Target, arsenate reductase from unclassified Chloroflexota: MQVFGLPDSAATRKAVRFFRDRRIPLHVVDLRVRPIAPAELRRFAERLGARALLDEGGRAYRDAGLAWLRLDEAELIERLLAEPRLLRLPLVHRANRVTVGADEAGWRSLLAEPR

Starting nanobody (VHH): QVQLVESGGGLVQPGGSLRLSCAASGFTFSDSAMTWVRQAPGKGPEWIAVIYVGYSTSRTDSTKGRFTISRDNAKNTLYLQMTSLKPEDTALYYCAKFNIMTGKLEYRGPGTQVTVSS

Predicted starting complex, target first:
């Protein structure tokens, strides 16, 4: 299981604590240290669509003026790869299942699969 | 060999409903984002809706919520449920495999004609 996030994201810290409290082996990727790779982001975008990965309530979204742009899927992907603060953090996957953002119900559903 | 084959078009009166189907083969349908596109005579193609691997959807505002995309991965089939049809919905409707990273259609079918007329 991997968690992509930022240390200053409260939702990222909550997800990490959630899985560690339940003794789930976890790889945490700090997006300040290394950016998400295109293939890694594709895993989330293919399942949910690129717009679902976008934090439309965040400061980075507002500062980039994205509400005034009609970006297609590929353009959104380029922006999300370039600026992790645009992402609805954390991005969590277990095998081919994904969650995005502060989604505790989704995190619980990831526990239901046997290891 | 990839194949997409649309069906379910035809002549329908205004206010009517149709369900389009797209039978897919030659690729892993359940791992692919899929889309419907229409093209009216003398116009460019218009994107209608997309359904992702996780079953979330997005659709064009121009149809005002009258069209619903869905999928049945067990049958390798994509659907478009159309309701409250209007003459401006007259077009060739085709399905396509959508590449999310490039924003381009990788494969498309020959399409099925929808004609809305009194």
């Amino acid at each position: 299981m991997q968690v992509f996030g930022l240390p200053d994201s409260a939702a990222t810290r909550k997800a990490v604590r959630f899985f560690r409290d339940r003794r789930i082996p976890l790889h945490v990727v700090d997006l300040r240290v290394r950016p998400i790779a295109p293939a890694e982001l594709r895993r989330f975008a293919e399942r949910l669509g690129a717009r679902a990965l976008l934090d439309e309530g965040g400061r980075a979204y507002r500062d980039a003026g994205l509400a005034w742009l009609r970006l297609d899927e590929a353009e959104l992907i380029e922006r999300l790869l370039a600026e992790p603060r645009l992402l609805r953090l954390p991005l969590v996957h277990r095998a081919n299942r994904v969650t995005v953002g502060a989604d505790e119900a989704g995190w619980r559903s990831l526990l239901a699969e046997p290891r | 060999q990839v194949q997409l084959v649309e069906s379910g078009g035809g002549l329908v009166q205004p206010g009517g409903s149709l369900r389009l189907s797209c039978a897919a083969s030659g690729f892993t349908f359940s791992d692919s984002a899929m889309t419907w596109v229409r093209q009216a005579p003398g116009k460019g193609p218009e994107w209608i809706a997309v359904i992702y691997v996780g079953y979330s959807t997005s659709r064009t505002d121009s149809t005002k919520g009258r069209f619903t995309i869905s999928r049945d991965n067990a049958k390798n089939t994509l659907y478009l449920q159309m309701t409250s049809l209007k003459p401006e919905d007259t077009a060739l409707y085709y399905c396509a495999k959508f590449n999310i990273m490039t924003g381009k259609l990788e494969y498309r079918g020959p399409g099925t004609q929808v004609t809305v007329s009194s």

The site is mostly helical and combines charged target residues (R42, E46, R47, E73) with nonpolar ones (P38, A45, L48, I77). In the nanobody's CDR2, Y52 hydrogen-bonds to target E73, while V53, G54 and S56 bond to the target backbone from E46 to L48. CDR3 adds packing through F98, I100 and M101. Numbering is sequential along each chain and follows no antibody scheme. All structures and binding effects here are computed predictions, not experimental results.

## Mutant 1: A33->H

A33->H puts an imidazole ring in CDR1, where alanine only grazes target E46. The mutant is predicted to bind worse than the starting design. It has no reliable pose, so the cause is uncertain.

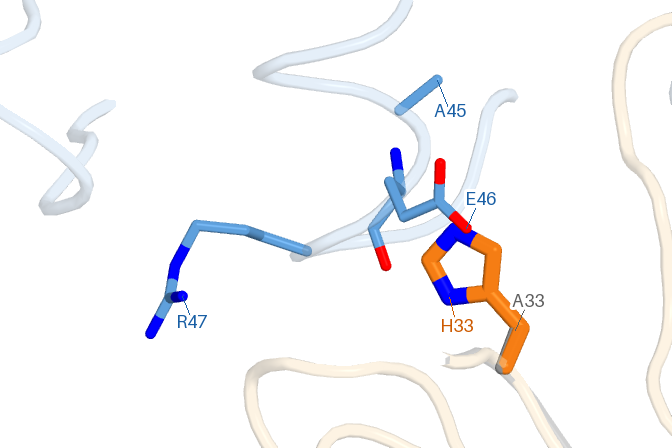
A33->H overlaid on the earlier pose, with the old side chain gray, the new one orange and target A45, E46 and R47 blue. Only one of the repeated predictions is pictured each time, with dashes for its possible hydrogen bonds; the text goes by what most predictions agree on, which may be fewer bonds.

## Mutant 2: V53->E/I100->H

Binder V53 rests on target E46 and R47, and binder I100 on target A45, E46 and E73. Together, V53->E/I100->H is predicted to diminish binding. The complex cannot be modelled with confidence. Making two packing residues polar may be costly, but their effects cannot be separated.

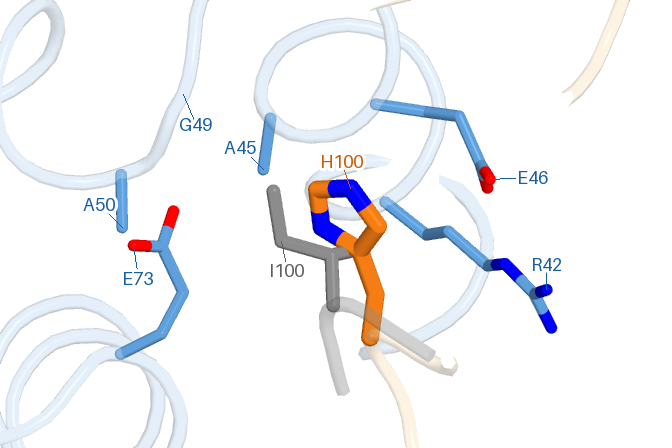
I100->H overlaid on the earlier pose, near target A45, E46 and E73.

## Mutant 3: I100->F

I100->F alone replaces the isoleucine against target A45, E46 and E73 with an aromatic residue. Predicted binding is worse, and no clear pose emerges. Because phenylalanine is also hydrophobic, its size or shape is the likely problem.

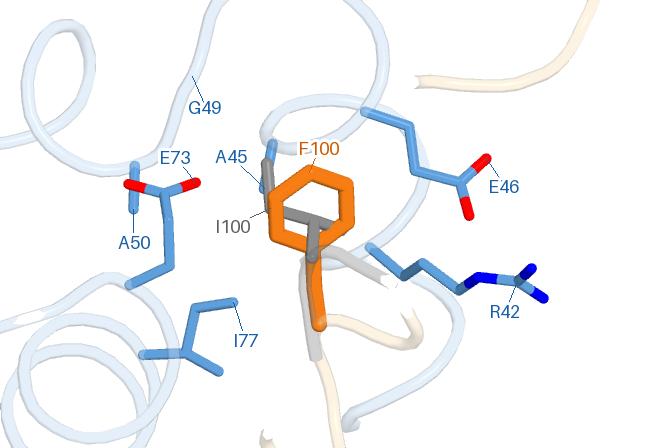
I100->F with target A45, E46, E73 and I77.

## Mutant 4: G103->Y

G103->Y adds a large side chain in CDR3, where glycine hardly reaches target A74. This is predicted to diminish binding, leaving the starting design as the running best. The mutant's placement is uncertain; the loop may need glycine's flexibility or lack room for a ring.

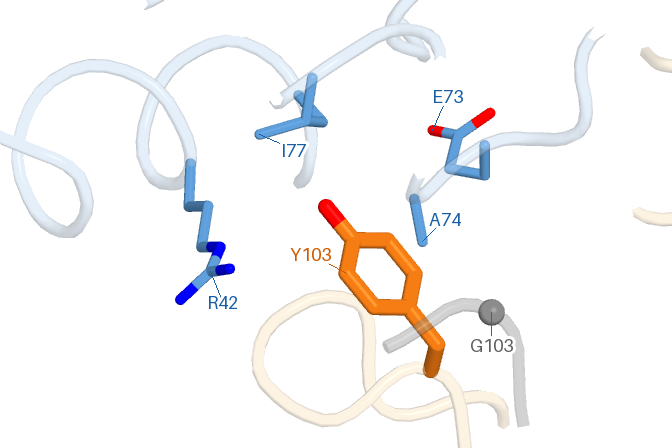
G103->Y with target R42, E73, A74 and I77.

## Mutant 5: G54->L/Y55->F

G54->L/Y55->F alters two CDR2 neighbours: the glycine shares a backbone hydrogen bond with target R47, which the tyrosine only brushes. The pair is predicted to boost binding and enters the running best.

Binder L54 keeps the bond and packs against target R47 and L48, whereas F55 makes no lasting contact. Elsewhere, binder A33 gains a backbone hydrogen bond to target E46, binder F98 leaves target E73, and binder K97 nears the like-charged target R42. The leucine's packing plausibly helps, although neither mutation is tested alone.

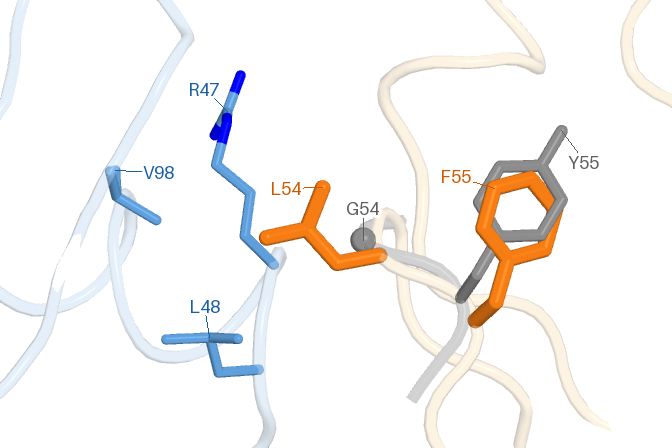
G54->L/Y55->F with target R47, L48 and V98.

## Mutant 6: D31->L

In the running best, D31 of CDR1 forms a salt bridge with target R47. With D31->L, the nanobody is predicted to bind much worse. Leucine only skims target E46, and binder A33 loses its bond to that residue. The missing charge pair probably explains much of the drop.

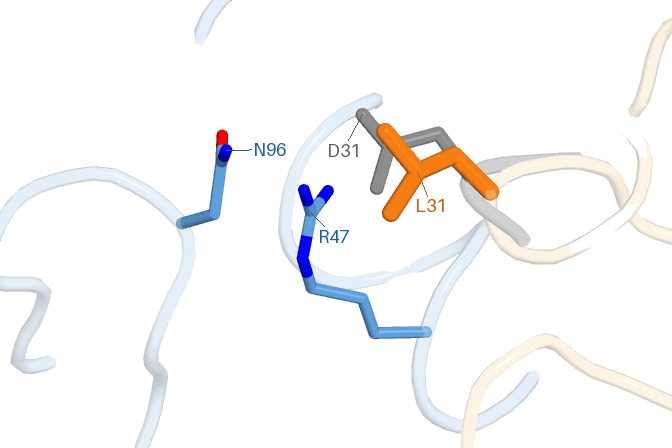
D31->L with target R47 and N96.

## Mutant 7: D31->Y

D31->Y swaps the same partner of target R47 for a neutral ring that can hydrogen-bond. It is predicted to diminish binding sharply. No dependable pose results, but both replacements suggest that the negative charge matters in this design.

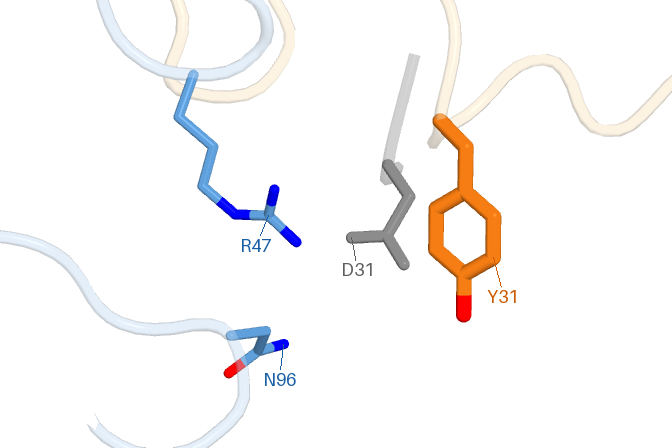
D31->Y with target R47 and N96.

## Mutant 8: I100->E

I100->E introduces a carboxylate where isoleucine meets target A45, E46 and E73. The mutant is predicted to bind far worse. Its pose is unresolved, though repulsion from the two target glutamates and lost nonpolar packing are reasonable explanations.

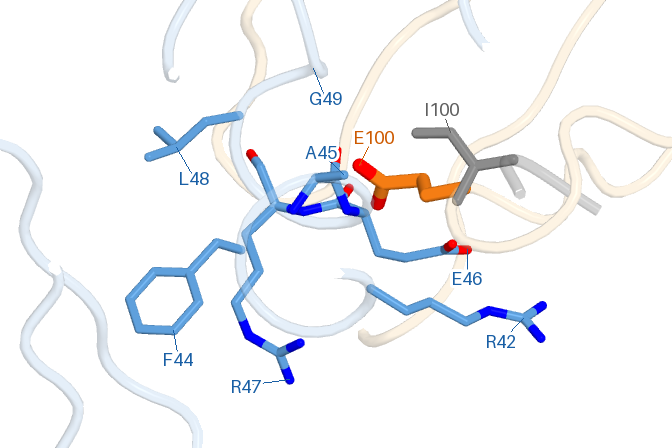
I100->E overlaid on the earlier pose, near target R42, A45 and E46.

## Mutant 9: I100->L

I100->L moves the branch point of the side chain lying on target A45, E46 and E73. Predicted binding is essentially unchanged, and the running best keeps isoleucine. Leucine touches the same three residues, suggesting that either aliphatic shape fits.

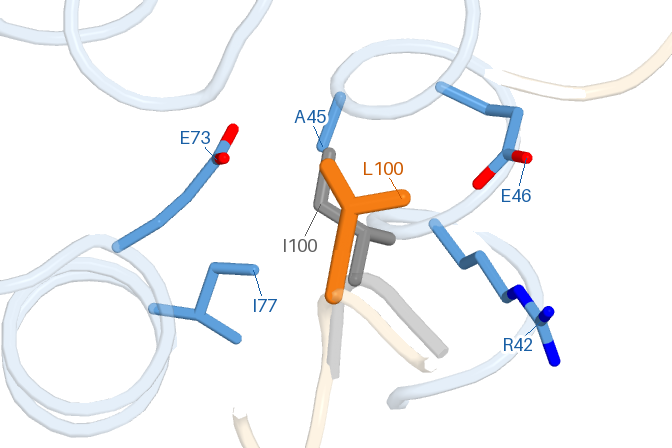
I100->L with target A45, E46, E73 and I77.

## Mutant 10: V53->A

V53->A trims a CDR2 residue that packs against target E46 and R47. It is predicted to leave binding about the same and is not carried forward. Alanine gives up packing on E46 but keeps the backbone bond to it and the contact with R47, which binder Y52 now also touches. The backbone may matter more here than the side chain's size.

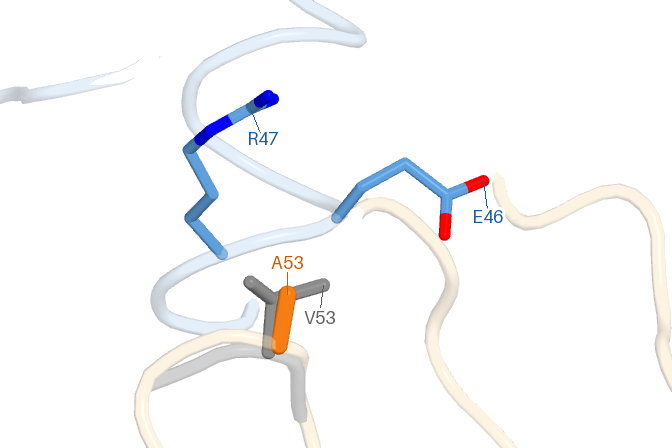
V53->A with target E46 and R47.

## Mutant 11: A33->V

A33->V adds two methyl groups to the CDR1 residue that makes a backbone hydrogen bond to target E46. The mutant is predicted to bind much better and becomes the running best.

Valine packs against target E46, binder F98 returns to target E73, and binder L54 slips off target L48. A compact branched side chain probably fills space that alanine leaves empty and histidine fits poorly.

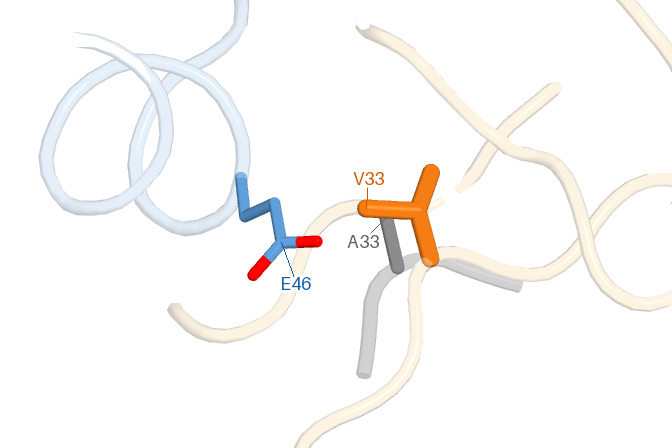
A33->V with target E46.

## Mutant 12: I100->K

Binder I100 now lies on target A45 and E73, and I100->K gives it a positive charge. The mutation is predicted to diminish binding greatly, with no trustworthy pose. Despite the nearby glutamates, this position appears to need nonpolar packing more than a complementary charge.

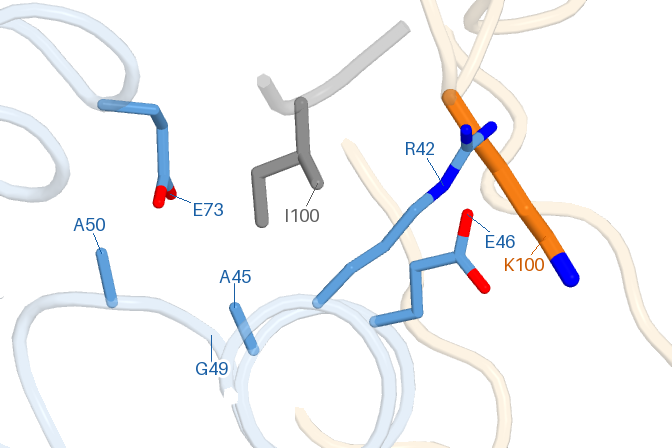
I100->K overlaid on the earlier pose, near target A45, E46 and E73.

## Mutant 13: F98->Y/M101->Y

F98->Y/M101->Y places two tyrosines in CDR3, where phenylalanine contacts target E73 and methionine spans target P38, R42 and I77. The double mutant is predicted to bind much worse. Y98 scarcely reaches E73 and Y101 packs only against R42, although binder L54 regains target L48. Lost packing at either position could be responsible.

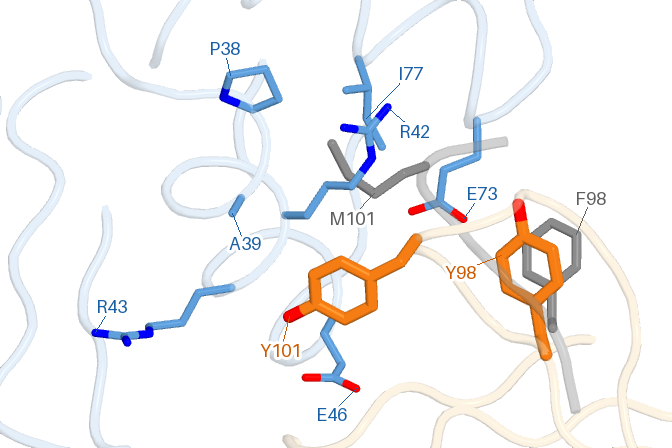
F98->Y/M101->Y with target P38, R42, E73 and I77.

## Mutant 14: M101->I

M101->I shortens and branches the side chain spanning target P38, R42 and I77. A large loss of binding is predicted. Isoleucine retains P38 and R42 but misses I77, which suggests that methionine's reach and flexibility matter.

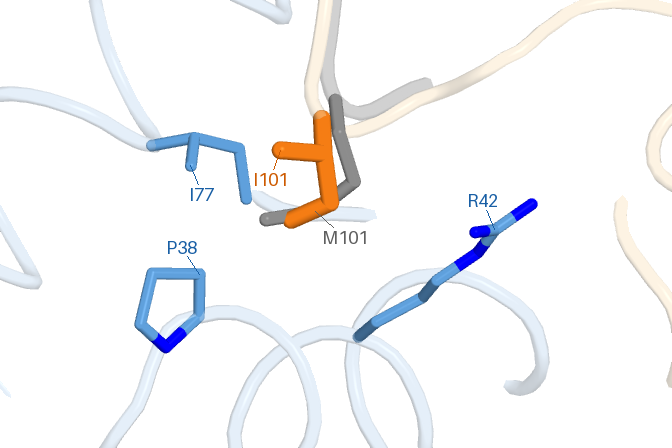
M101->I with target P38, R42 and I77.

## Mutant 15: F98->K

F98->K exchanges the ring resting on target E73 for a flexible, positively charged chain. This is predicted to boost binding, and the mutant becomes the running best.

Lysine forms a salt bridge with E73, probably a better match for a carboxylate than a phenyl ring offers. Binder E106 also gains a salt bridge with target R42, while binder Y52 and L54 add packing against target E46 and L48, respectively.

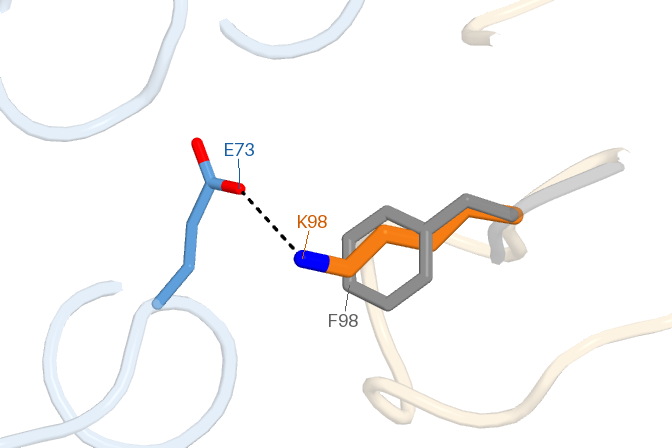
F98->K with target E73.

## Mutant 16: M101->Y

M101->Y, now on its own, replaces the methionine touching target P38, R42 and I77. The mutant is predicted to bind far worse. Tyrosine keeps all three contacts and adds hydrogen bonds to the backbone of P38 and R42, so its own contacts do not explain the result. The salt bridge from binder E106 to target R42 disappears, perhaps because the rigid ring disturbs its surroundings.

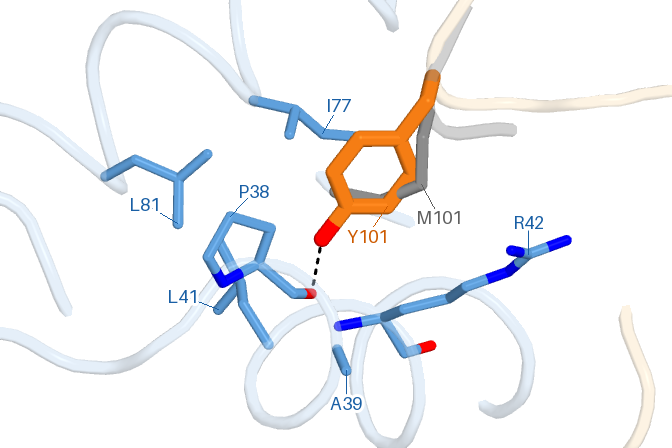
M101->Y with target P38, R42, I77 and L81.

## Mutant 17: Y52->I

Y52->I removes the CDR2 phenol that covers target E46, L48, G49 and E73 and hydrogen-bonds to E73. It is predicted to diminish binding severely. No settled pose is found; isoleucine lacks both the broad ring and the hydroxyl, and either loss could matter.

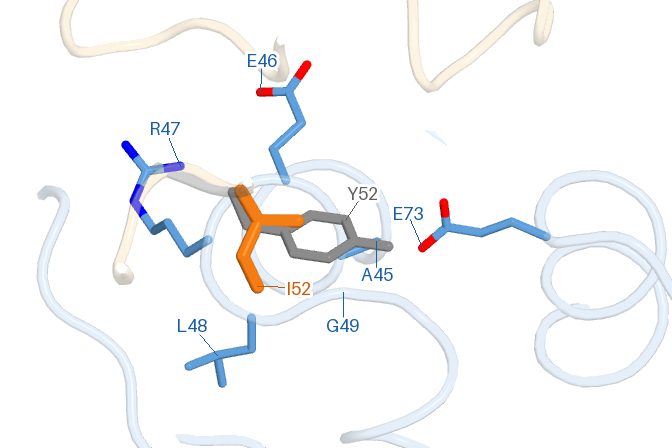
Y52->I overlaid on the earlier pose, near target E46, L48, G49 and E73.

## Mutant 18: V33->Y

V33->Y enlarges the CDR1 residue packed against target E46. The nanobody is predicted to bind worse, so valine stays. Tyrosine hydrogen-bonds to target E73, and binder D31 regains its salt bridge with target R47. However, binder K98 loses its bridge to E73, and binder S56 its bond to target L48. The bulky ring seems to displace more useful interactions than it adds.

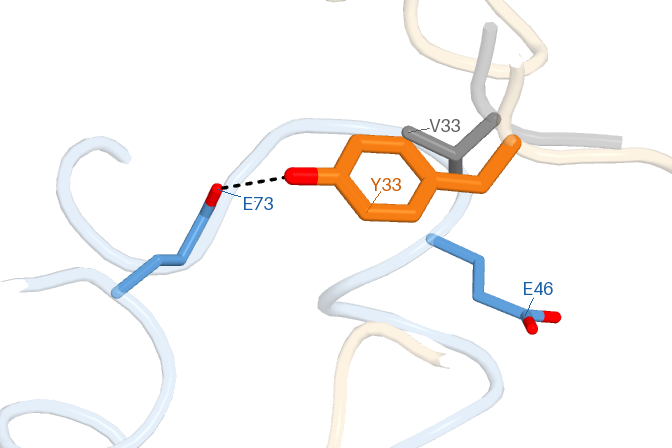
V33->Y with target E46 and E73.

## Mutant 19: I100->K

I100->K is now made alongside binder K98, with the isoleucine contacting target A45, E46, E73 and I77. The mutant is predicted to bind much worse and cannot be placed reliably. As before, a charged group probably suits this packing site poorly.

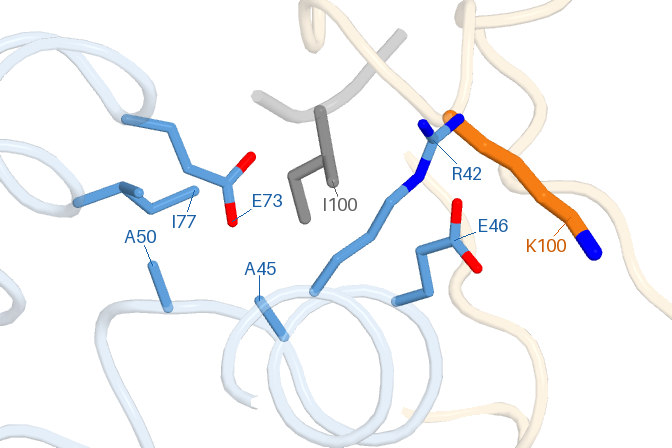
I100->K overlaid on the earlier pose, near target A45, E46, E73 and I77.

## Overall best design

Mutant 15 is the overall best. It carries A33->V/G54->L/Y55->F/F98->K, has a confidently modelled interface and is predicted to bind much better than the starting design.

Final sequence: QVQLVESGGGLVQPGGSLRLSCAASGFTFSDSVMTWVRQAPGKGPEWIAVIYVLFSTSRTDSTKGRFTISRDNAKNTLYLQMTSLKPEDTALYYCAKKNIMTGKLEYRGPGTQVTVSS

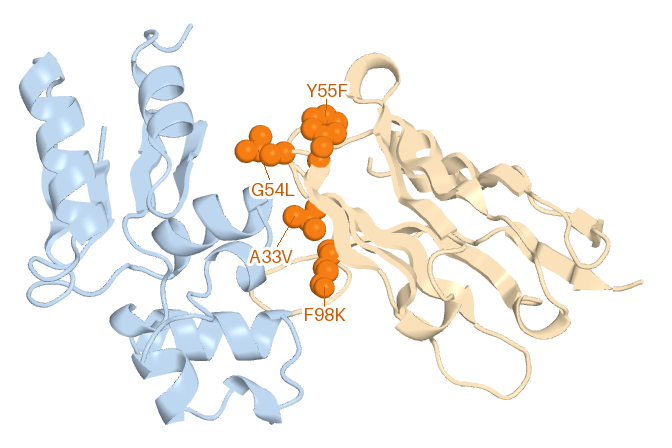
The whole final complex, with the target pale blue, the binder pale orange and side chains that differ from the start as orange spheres.

## What the target wants

The predictions favor a binder whose CDR2 hydrogen-bonds along the target backbone from E46 to L48, with tyrosine at binder position 52 reaching target E73. Position 53 accepts valine or alanine, and L54 and F55 are favored as a pair. In CDR1, a compact valine at 33 suits target E46. Aspartate at 31 is worth keeping, although its salt bridge is not a steady feature of the final interface.

In CDR3, the predictions favor isoleucine or leucine at 100 and a flexible methionine at 101 that extends to target I77. Around these nonpolar contacts, binder K98 and E106 pair with target E73 and R42.

The changes to avoid in the binder are rings at 33, 100, 101 and 103, either charge at 100, isoleucine at 52 or 101, and bulky neutral residues at 31. Charge matching depends on position: residues 98 and 100 both touch target E73, yet lysine is predicted to boost binding at the first and to diminish it greatly at the second.